The target was mitochondrial monothiol glutaredoxin-5 from fungi.

Target sequence: MSFFRAITRNTTLLRPNVTNLRPNASLYARWLSDSLRQQFDKDVKSKDVVLFMKGTPDQPMCGFSRAAVQIMQVQGVDFDKVQTFNVLEDPDLRQGIKEYSEWPTIPQVYIKGEFIGGCDILLNMHQSGDLEDLLVKEGIVPEELPTDSQ

Starting binder sequence: GFSPEEREELRRAVREVVAAQGDAGHRLLFGPGEDADDDEADLPPATRRLRALLWAAFDLKLARDATRRGRRRAYREVLPEILAEFEAVLEQ

The predicted pose of the binder on its target:
Amino acid sequence: MSFFRAITRNTTLLRPNVTNLRPNASLYARWLSDSLRQQFDKDVKSKDVVLFMKGTPDQPMCGFSRAAVQIMQVQGVDFDKVQTFNVLEDPDLRQGIKEYSEWPTIPQVYIKGEFIGGCDILLNMHQSGDLEDLLVKEGIVPEELPTDSQ
Amino acid sequence: GFSPEEREELRRAVREVVAAQGDAGHRLLFGPGEDADDDEADLPPATRRLRALLWAAFDLKLARDATRRGRRRAYREVLPEILAEFEAVLEQ
């Protein structure tokens, strides 16, 4: 116990040479960030597919959010089983999820709690077949029967 | 509704979006950037109609791409609705 705290105090000499960082700023940010991180950890695992978007699936409010909804619908994802968050309703949500994912844009798609990407990544994965493979692998959409060829 | 001349111009614009994905079509669909807020109500009525047709073409392309691995059920459920919307916009 005491040994660990003594080592921590002795690192003070190295901090002033690196940056203008304040010693307690990261601790304060850690308390606020940890609480928000825990909430987002729950949010992104609330369902198998979680979508942070502008608007709702029925009324998307930007073209990128509309495209993300359409890509997932065409892949066969059941939107009754998707958790959506409309970031236009809460500026703190909009900013916080970008910090959580370290991704600067909306929409953001999570599958089984893992950040997949935004609209551009989804579209590329849709076109390559990687999105279909992922959704089948995770059991989110059923595996299709083989094409009828004798 | 659309005049015959306007309908042909819209059909041409849709073909251009589907075939080429030009910068003008991309900007009309997605606005100024990925994180930019875009309010469709601020667009002129003719621009909103063109945007609706471009979205129908985009959705149709998505449905075609989604059949690569035999996703026929989702394709069949979504494609008729997309085609109906596309035709409804053309009839306006």
């Amino acid at each position: 116990m005491s040994f660990f705290r003594a080592i921590t105090r002795n690192t003070t000499l190295l901090r002033p040479n690196v940056t203008n960082l304040r010693p307690n700023a990261s601790l304060y940010a850690r308390w606020l960030s940890d609480s928000l991180r825990q909430q987002f950890d729950k949010d992104v695992k609330s369902k198998d597919v979680v979508l942070f978007m502008k608007g709702t699936p029925d009324q998307p409010m930007c073209g990128f959010s509309r495209a993300a909804v359409q890509i997932m619908q065409v892949q066969g994802v059941d939107f009754d089983k998707v958790q959506t968050f409309n970031v236009l309703e809460d500026p703190d949500l909009r900013q916080g999820i970008k910090e959580y994912s370290e991704w600067p844009t909306i929409p953001q798609v999570y599958i089984k709690g893992e950040f997949i990407g935004g609209c551009d990544i989804l579209l590329n994965m849709h076109q390559s077949g990687d999105l279909e493979d992922l959704l089948v692998k995770e059991g989110i959409v059923p595996e299709e029967l083989p094409t009828d060829s004798q | 509704g659309f005049s015959p001349e306007e309908r042909e111009e819209l059909r041409r614009a849709v073909r251009e979006v589907v075939a080429a994905q030009g910068d003008a079509g991309h900007r009309l669909l997605f606005g100024p950037g990925e994180d930019a807020d875009d309010d469709e109500a601020d667009l002129p009525p003719a621009t909103r109609r063109l945007r609706a047709l471009l979205w129908a073409a985009f959705d149709l392309k998505l449905a075609r791409d989604a059949t690569r691995r035999g996703r026929r059920r989702a394709y069949r459920e979504v494609l008729p609705e997309i085609l109906a919307e596309f035709e409804a916009v053309l009839e306006q």

Every structure and binding outcome described here was computed rather than measured.

The first round made three mutations in the binder: V18D, E34D and A66L. V18, in helix 1, had no lasting target contact. E34, in a loop, lay against the target's F64 and T105, hydrogen-bonded to T105 and sat near the like-charged D120. A66, in helix 3, grazed the target's V74 and H126. The predicted call was enhanced binding, and this design became the current lead.

D18 still made no steady contact, and D34 only brushed the target's T105 and I106. L66 settled against V74 and H126, as did the binder's L62, while the binder's D38 reached the target's M61. A better-filled hydrophobic patch and less charge repulsion were both plausible reasons, but no mutation could take the credit alone.

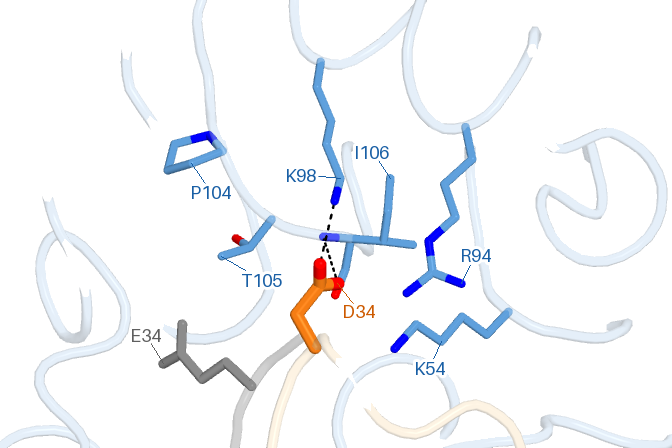
E34D near the target's K54, T105 and I106, with the old binder laid onto the new pose and, as in all close-ups, the old side chain gray, the new one orange and target residues blue. In every panel, a dashed line is a polar contact in that particular model; the description keeps to bonds found in a majority of the models.

The next round combined F30W, W55D and V78W. F30, in helix 2, rested on the target's I7, G63 and F64, W55 in helix 3 on its R66, and V78 in helix 4 on its V74. With these introduced, what we saw was much looser predicted binding. The variant could not be placed reliably on the target. The added tryptophans may have crowded their sites, or aspartate may have been a poor substitute for a broad ring.

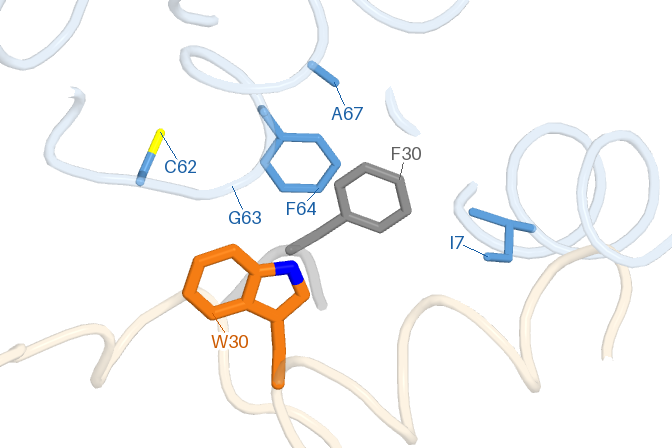
F30W beside the target's I7, G63 and F64, with the variant laid onto the earlier pose.

Then came D34E and L62V. D34 lightly touched the target's T105 and I106, while L62, in helix 3, nestled among Q70, I71, V74 and H126, with a backbone hydrogen bond to H126. According to the prediction, the pair made the binder worse at holding the target.

The pose moved, and E34 leaned on T105. V62 kept the other contacts but lost Q70, and the binder's R71 lost its hydrogen bond to the target's Q75. Valine's shorter reach may have contributed, though the two mutations were not separated here.

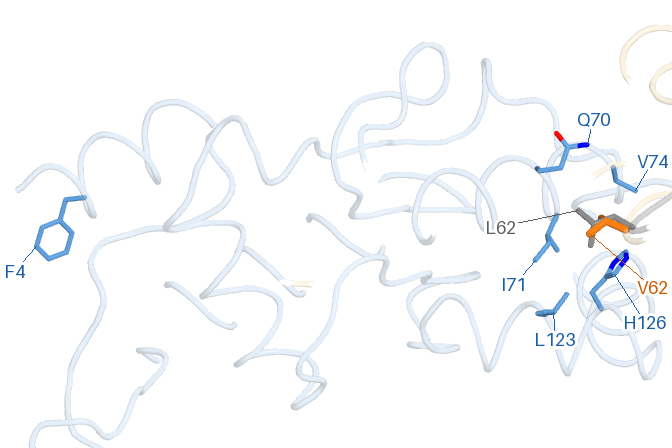
L62V among the target's Q70, I71, V74 and H126.

D65R reversed the charge of a helix 3 residue that lay against the target's H126. Introducing it sharply lowered predicted binding and left no dependable model of the complex. A long, positive side chain presumably suited the space beside that histidine less well than a short acid.

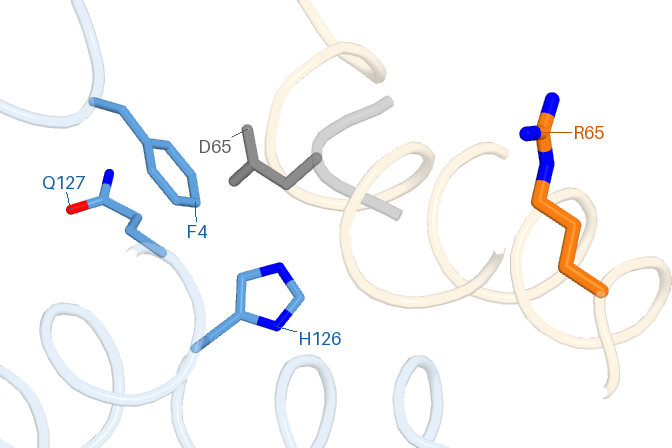
D65R near the target's F4, H126 and Q127, with the variant laid onto the earlier pose.

H26I replaced a helix 2 histidine that rested on the target's I7. It appeared detrimental to predicted binding. The isoleucine merely skimmed the target's L14, and two distant links disappeared: the salt bridge from binder D37 to target R94, and the hydrogen bond from binder R71 to target Q75. Exchanging a flat ring for a branched side chain may have subtly changed how the binder sat.

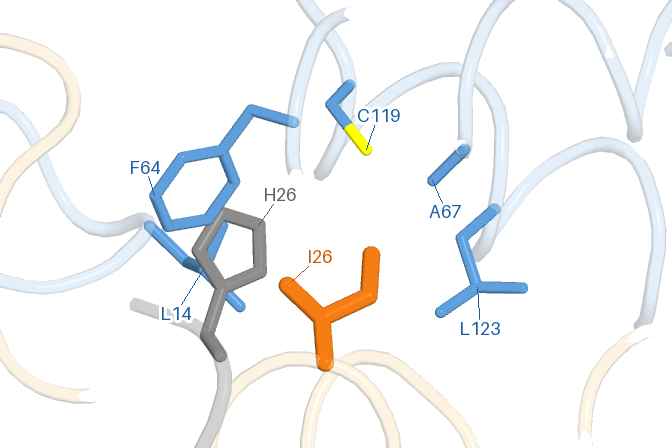
H26I near the target's L14, F64 and L123, with the old binder laid onto the new pose.

W55F put a smaller aromatic ring where the binder's tryptophan lay along the target's R66. Predicted binding deteriorated greatly versus the current lead, and the binder's placement became uncertain. Aromatic character alone was evidently not enough. Tryptophan's larger face probably made a better platform for the arginine, which would also fit the earlier variant carrying W55D.

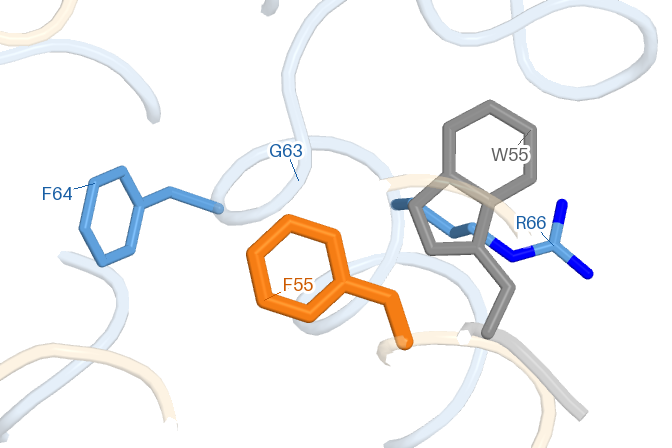
W55F beside the target's G63, F64 and R66.

The following round looked at L62D, R73A and A74L. L62 occupied the target patch around I71 and V74. In helix 4, R73 and A74 each made a backbone hydrogen bond with the target's E144, and R73 also lay against it. The predicted call was greatly reduced binding, with no trustworthy pose. Putting a carboxylate against hydrophobic side chains seemed the likeliest cost, although the other two mutations could have disturbed the hold on E144.

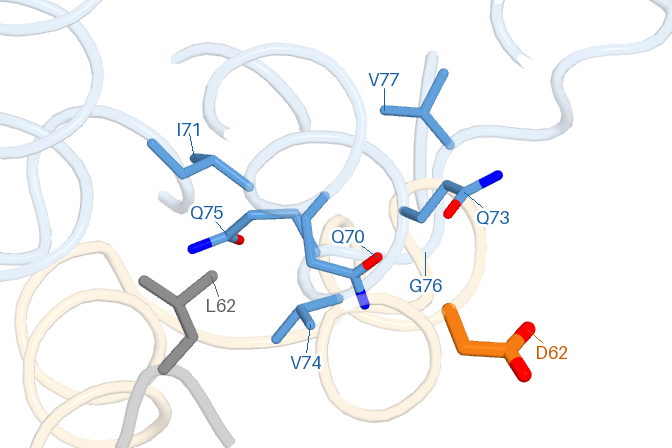
L62D near the target's Q70, I71 and V74, with the variant laid onto the earlier pose.

D34E was next paired with E40D, both in the binder's acidic loop. D34 grazed the target's T105 and I106, and E40 had no persistent contact. When both were introduced, we saw looser predicted binding.

In a shifted pose, E34 formed salt bridges with the target's K54, R94 and K98, made backbone hydrogen bonds with K54 and R94, and lay against T105 and I106. D40 stayed free. These attractive contacts did not explain the result, a reminder that a richer local network need not improve the whole complex.

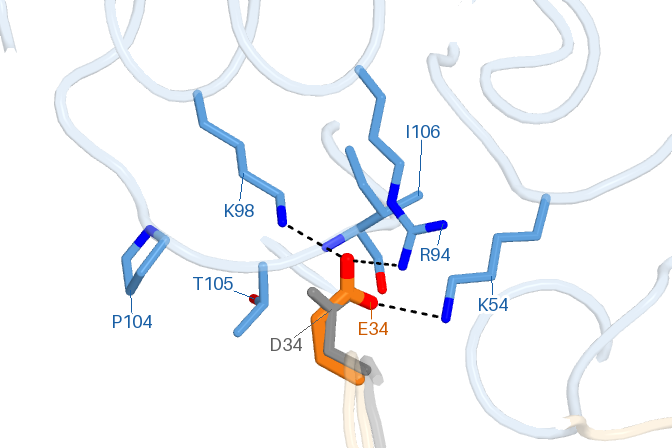
D34E among the target's K54, R94, K98, T105 and I106.

L29M and F30Q altered neighbors in helix 2, where L29 touched the target's F3 and F30 covered its I7, G63 and F64. According to the prediction, they made the binder far worse at holding the target, and no convincing complex emerged. Methionine kept position 29 hydrophobic, so suspicion fell mainly on trading the phenyl ring for a polar amide.

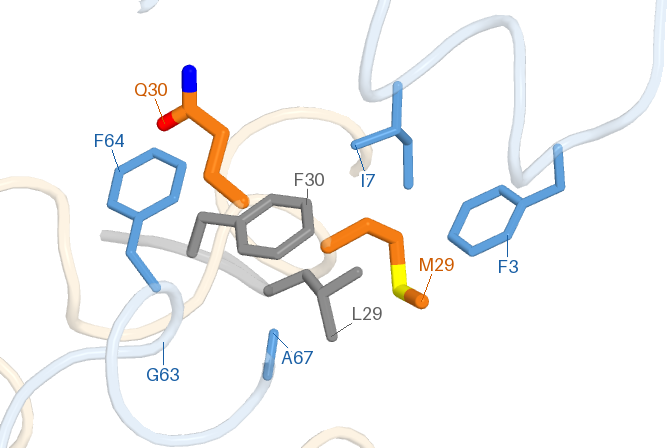
F30Q and L29M near the target's F3, I7, G63 and F64, with the variant laid onto the earlier pose.

Another round joined F58T with R73N. F58, in helix 3, contacted the target's F4, A67 and L123, and R73 lay against its E144. Introducing the pair lowered predicted binding severely, leaving the pose unresolved. Threonine probably could not fill phenylalanine's hydrophobic site, while asparagine removed a positive charge near a glutamate. Either could have been responsible.

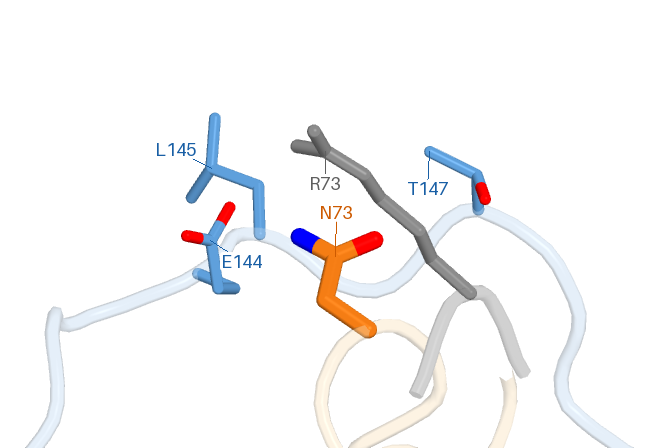
R73N near the target's E144, L145 and T147.

L66K placed a charge where the binder's leucine met the target's V74 and H126. It appeared highly detrimental to predicted binding, and the binder could not be docked with any certainty. Since both alanine and leucine had been accommodated, the likely trouble was a charged group on a surface that favored nonpolar contact.

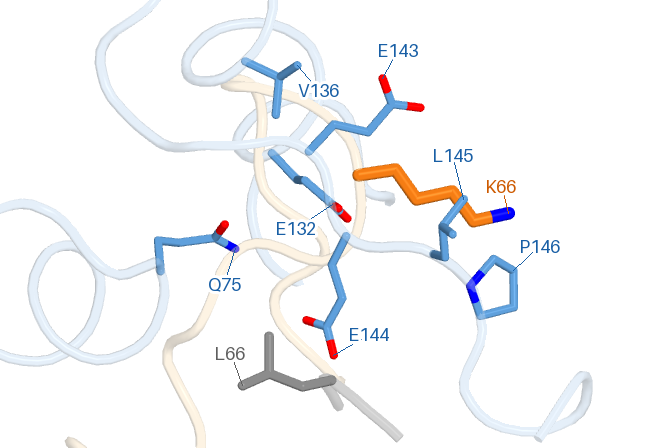
L66K with the target's Q75, E132 and E144, the variant laid onto the earlier pose.

L62V was then tested by itself, shortening the leucine that touched the target's Q70, I71, V74 and H126. Against the current lead, predicted binding deteriorated steeply, with no reliable pose. Valine is smaller and less comfortable in a helix, and either property could have mattered. Why it had done less harm alongside D34E was unclear.

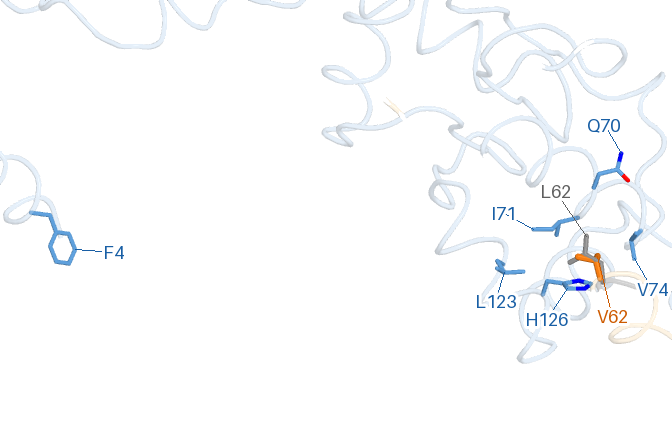
L62V beside the target's I71, V74, L123 and H126.

F30L and E85D each shortened a side chain. F30 sat on the target's I7, G63 and F64, and E85, in helix 4, formed a salt bridge with its R66. The predicted call was much weaker binding.

The binder moved, with L30 keeping G63 and F64 but losing I7, and D85 making no steady contact. The binder's D34 gained the target's I106, while its D38 let go of M61. Both replacements seemed too short to do their predecessors' jobs, though the blame could not be divided.

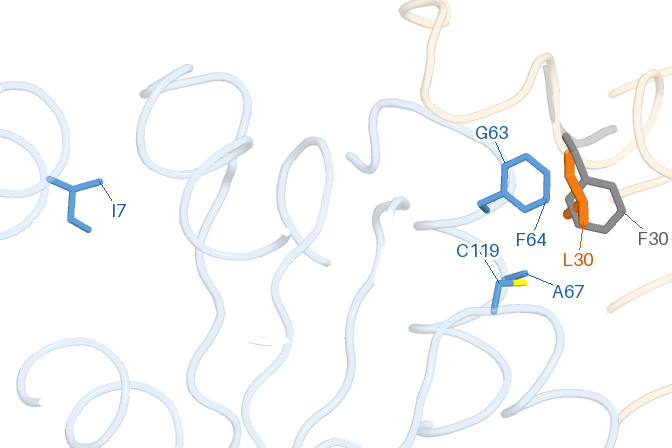
F30L near the target's I7, G63 and F64.

L29M returned on its own, replacing the leucine that lay against the target's F3. With it introduced, we saw tighter predicted binding, and the variant became the current lead.

M29 only brushed the target's G63, and the contact between binder D38 and target M61 was lost, so the contacts offered no explanation for the gain. The result did point to F30Q as the damaging half of the earlier pair.

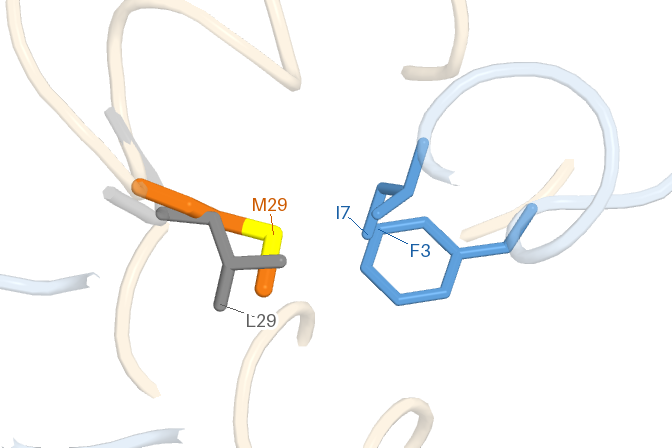
L29M near the target's F3 and I7.

Q21L and D39T changed two loop residues, neither in steady contact with the target. According to the prediction, they left the binder much worse at holding it.

Neither new residue engaged the target, but the pose changed. The binder's D35 gained a salt bridge with the target's R94, and D38 gained contact and a backbone hydrogen bond with M61. Meanwhile, the binder's R69 lost the target's G129 and its salt bridge to D133, and R71 lost its hydrogen bond to Q75. The effect was presumably indirect, through loop shape, with the lost arginine contacts outweighing the gains.

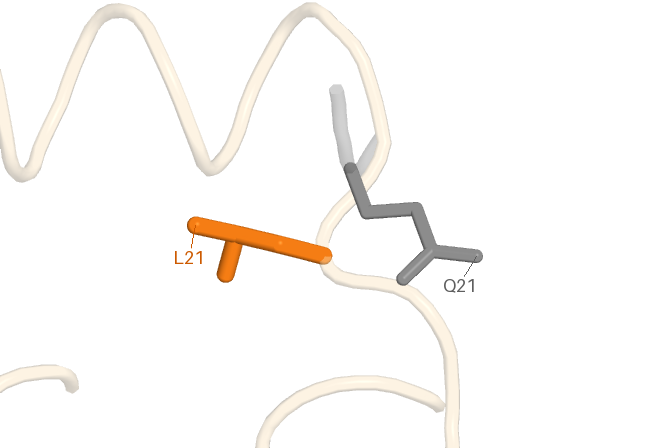
Q21L with the old binder laid onto the new pose and no target residue close enough to be drawn.

D34S came together with L54F. D34 rested on the target's T105, and L54, in helix 3, had no regular target contact. Introducing them lowered predicted binding drastically and left the binder's position in doubt. Serine removed a negative charge near a basic stretch of target surface, and phenylalanine may have strained the binder's own packing, but neither idea was tested alone.

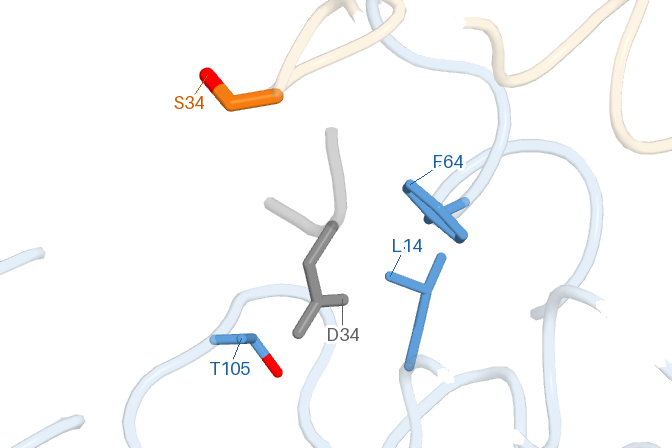
D34S near the target's L14, F64 and T105, with the variant laid onto the earlier pose.

L62Y, L66F and R73N followed. The two leucines shared the target's V74 and H126, with L62 also touching Q70 and I71, while R73 contacted E144. The combination appeared strongly detrimental to predicted binding and gave no credible pose. Two aromatic rings may have overfilled a patch that suited leucines. R73 had only ever been replaced alongside other mutations, so its own importance remained uncertain.

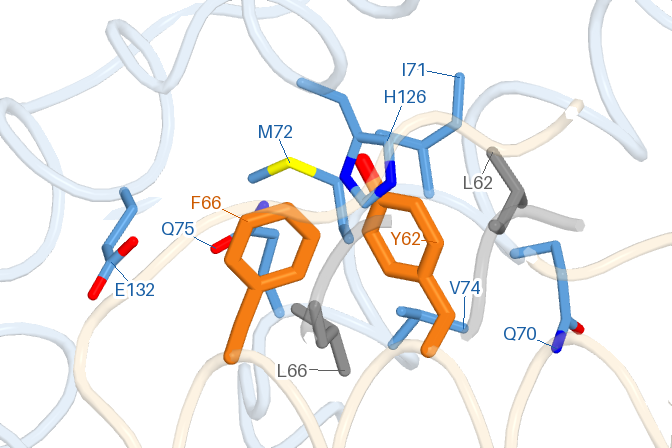
L62Y and L66F near the target's Q70, I71, V74 and H126, with the variant laid onto the earlier pose.

V14A, in helix 1, was combined with P32A, in the loop after helix 2. Neither original residue had a lasting target contact. Predicted binding improved over the current lead, and both mutations were kept.

The pose shifted, bringing A14 against the target's A6 and I7, while A32 stayed clear. The binder's L10 gained contact with the target's F3, its Q21 with N10, and its D35 formed a salt bridge with R94. The smaller alanine may have let the target's N-terminal helix approach, or losing proline may have relaxed the loop.

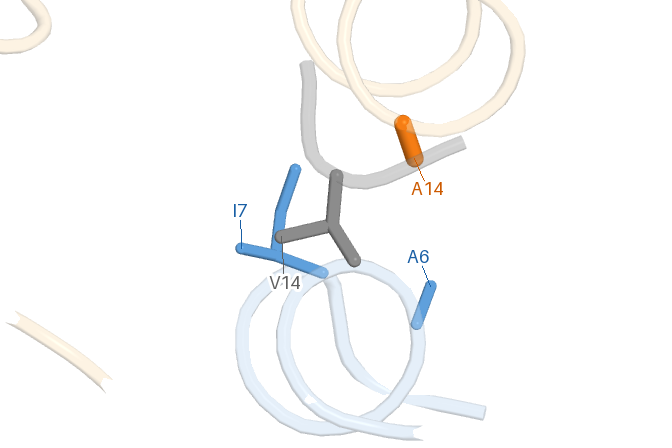
V14A beside the target's A6 and I7, with the old binder laid onto the new pose.

That design was the best of the run, carrying V14A, V18D, L29M, P32A, E34D and A66L. It was predicted to bind far better than the starting design, with a confidently modelled interface.

Final binder sequence: GFSPEEREELRRAAREVDAAQGDAGHRLMFGAGDDADDDEADLPPATRRLRALLWAAFDLKLARDLTRRGRRRAYREVLPEILAEFEAVLEQ

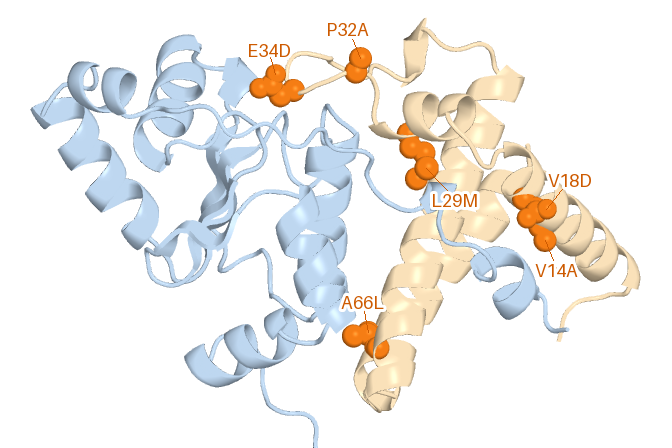
The whole final complex, with the target pale blue, the binder pale orange and the side chains that differ from the start shown as orange spheres.

For this target, the predictions favored a closely fitted hydrophobic center supplied by helices 2 and 3. Leucines at binder positions 62 and 66 suited the target patch around I71, V74 and H126, with a short acid at 65 beside H126. Tryptophan was preferred at 55, against the target's G63, R66 and A67. Phenylalanine was favored at 30, over G63 and F64, and probably at 58, over A67. On less isolated evidence, a small residue at 14 suited the target's N-terminal helix. Methionine at 29 and histidine at 26 were also preferred, for less obvious reasons.

Around that center, the predictions favored complementary charges. The binder's D59 and E85 paired with the target's R66, and its D35 with R94. Its R69 and R71 met the acidic E132, D133 and E144. Aspartate at 34 fared best, though it was never compared in isolation.

The predictions argued against shrinking the central hydrophobic side chains, putting charges in their place or making position 65 an arginine, and combinations that enlarged them also fared badly. Loop residues with no target contact were not automatically safe to change, and extra salt bridges did not guarantee better predicted binding.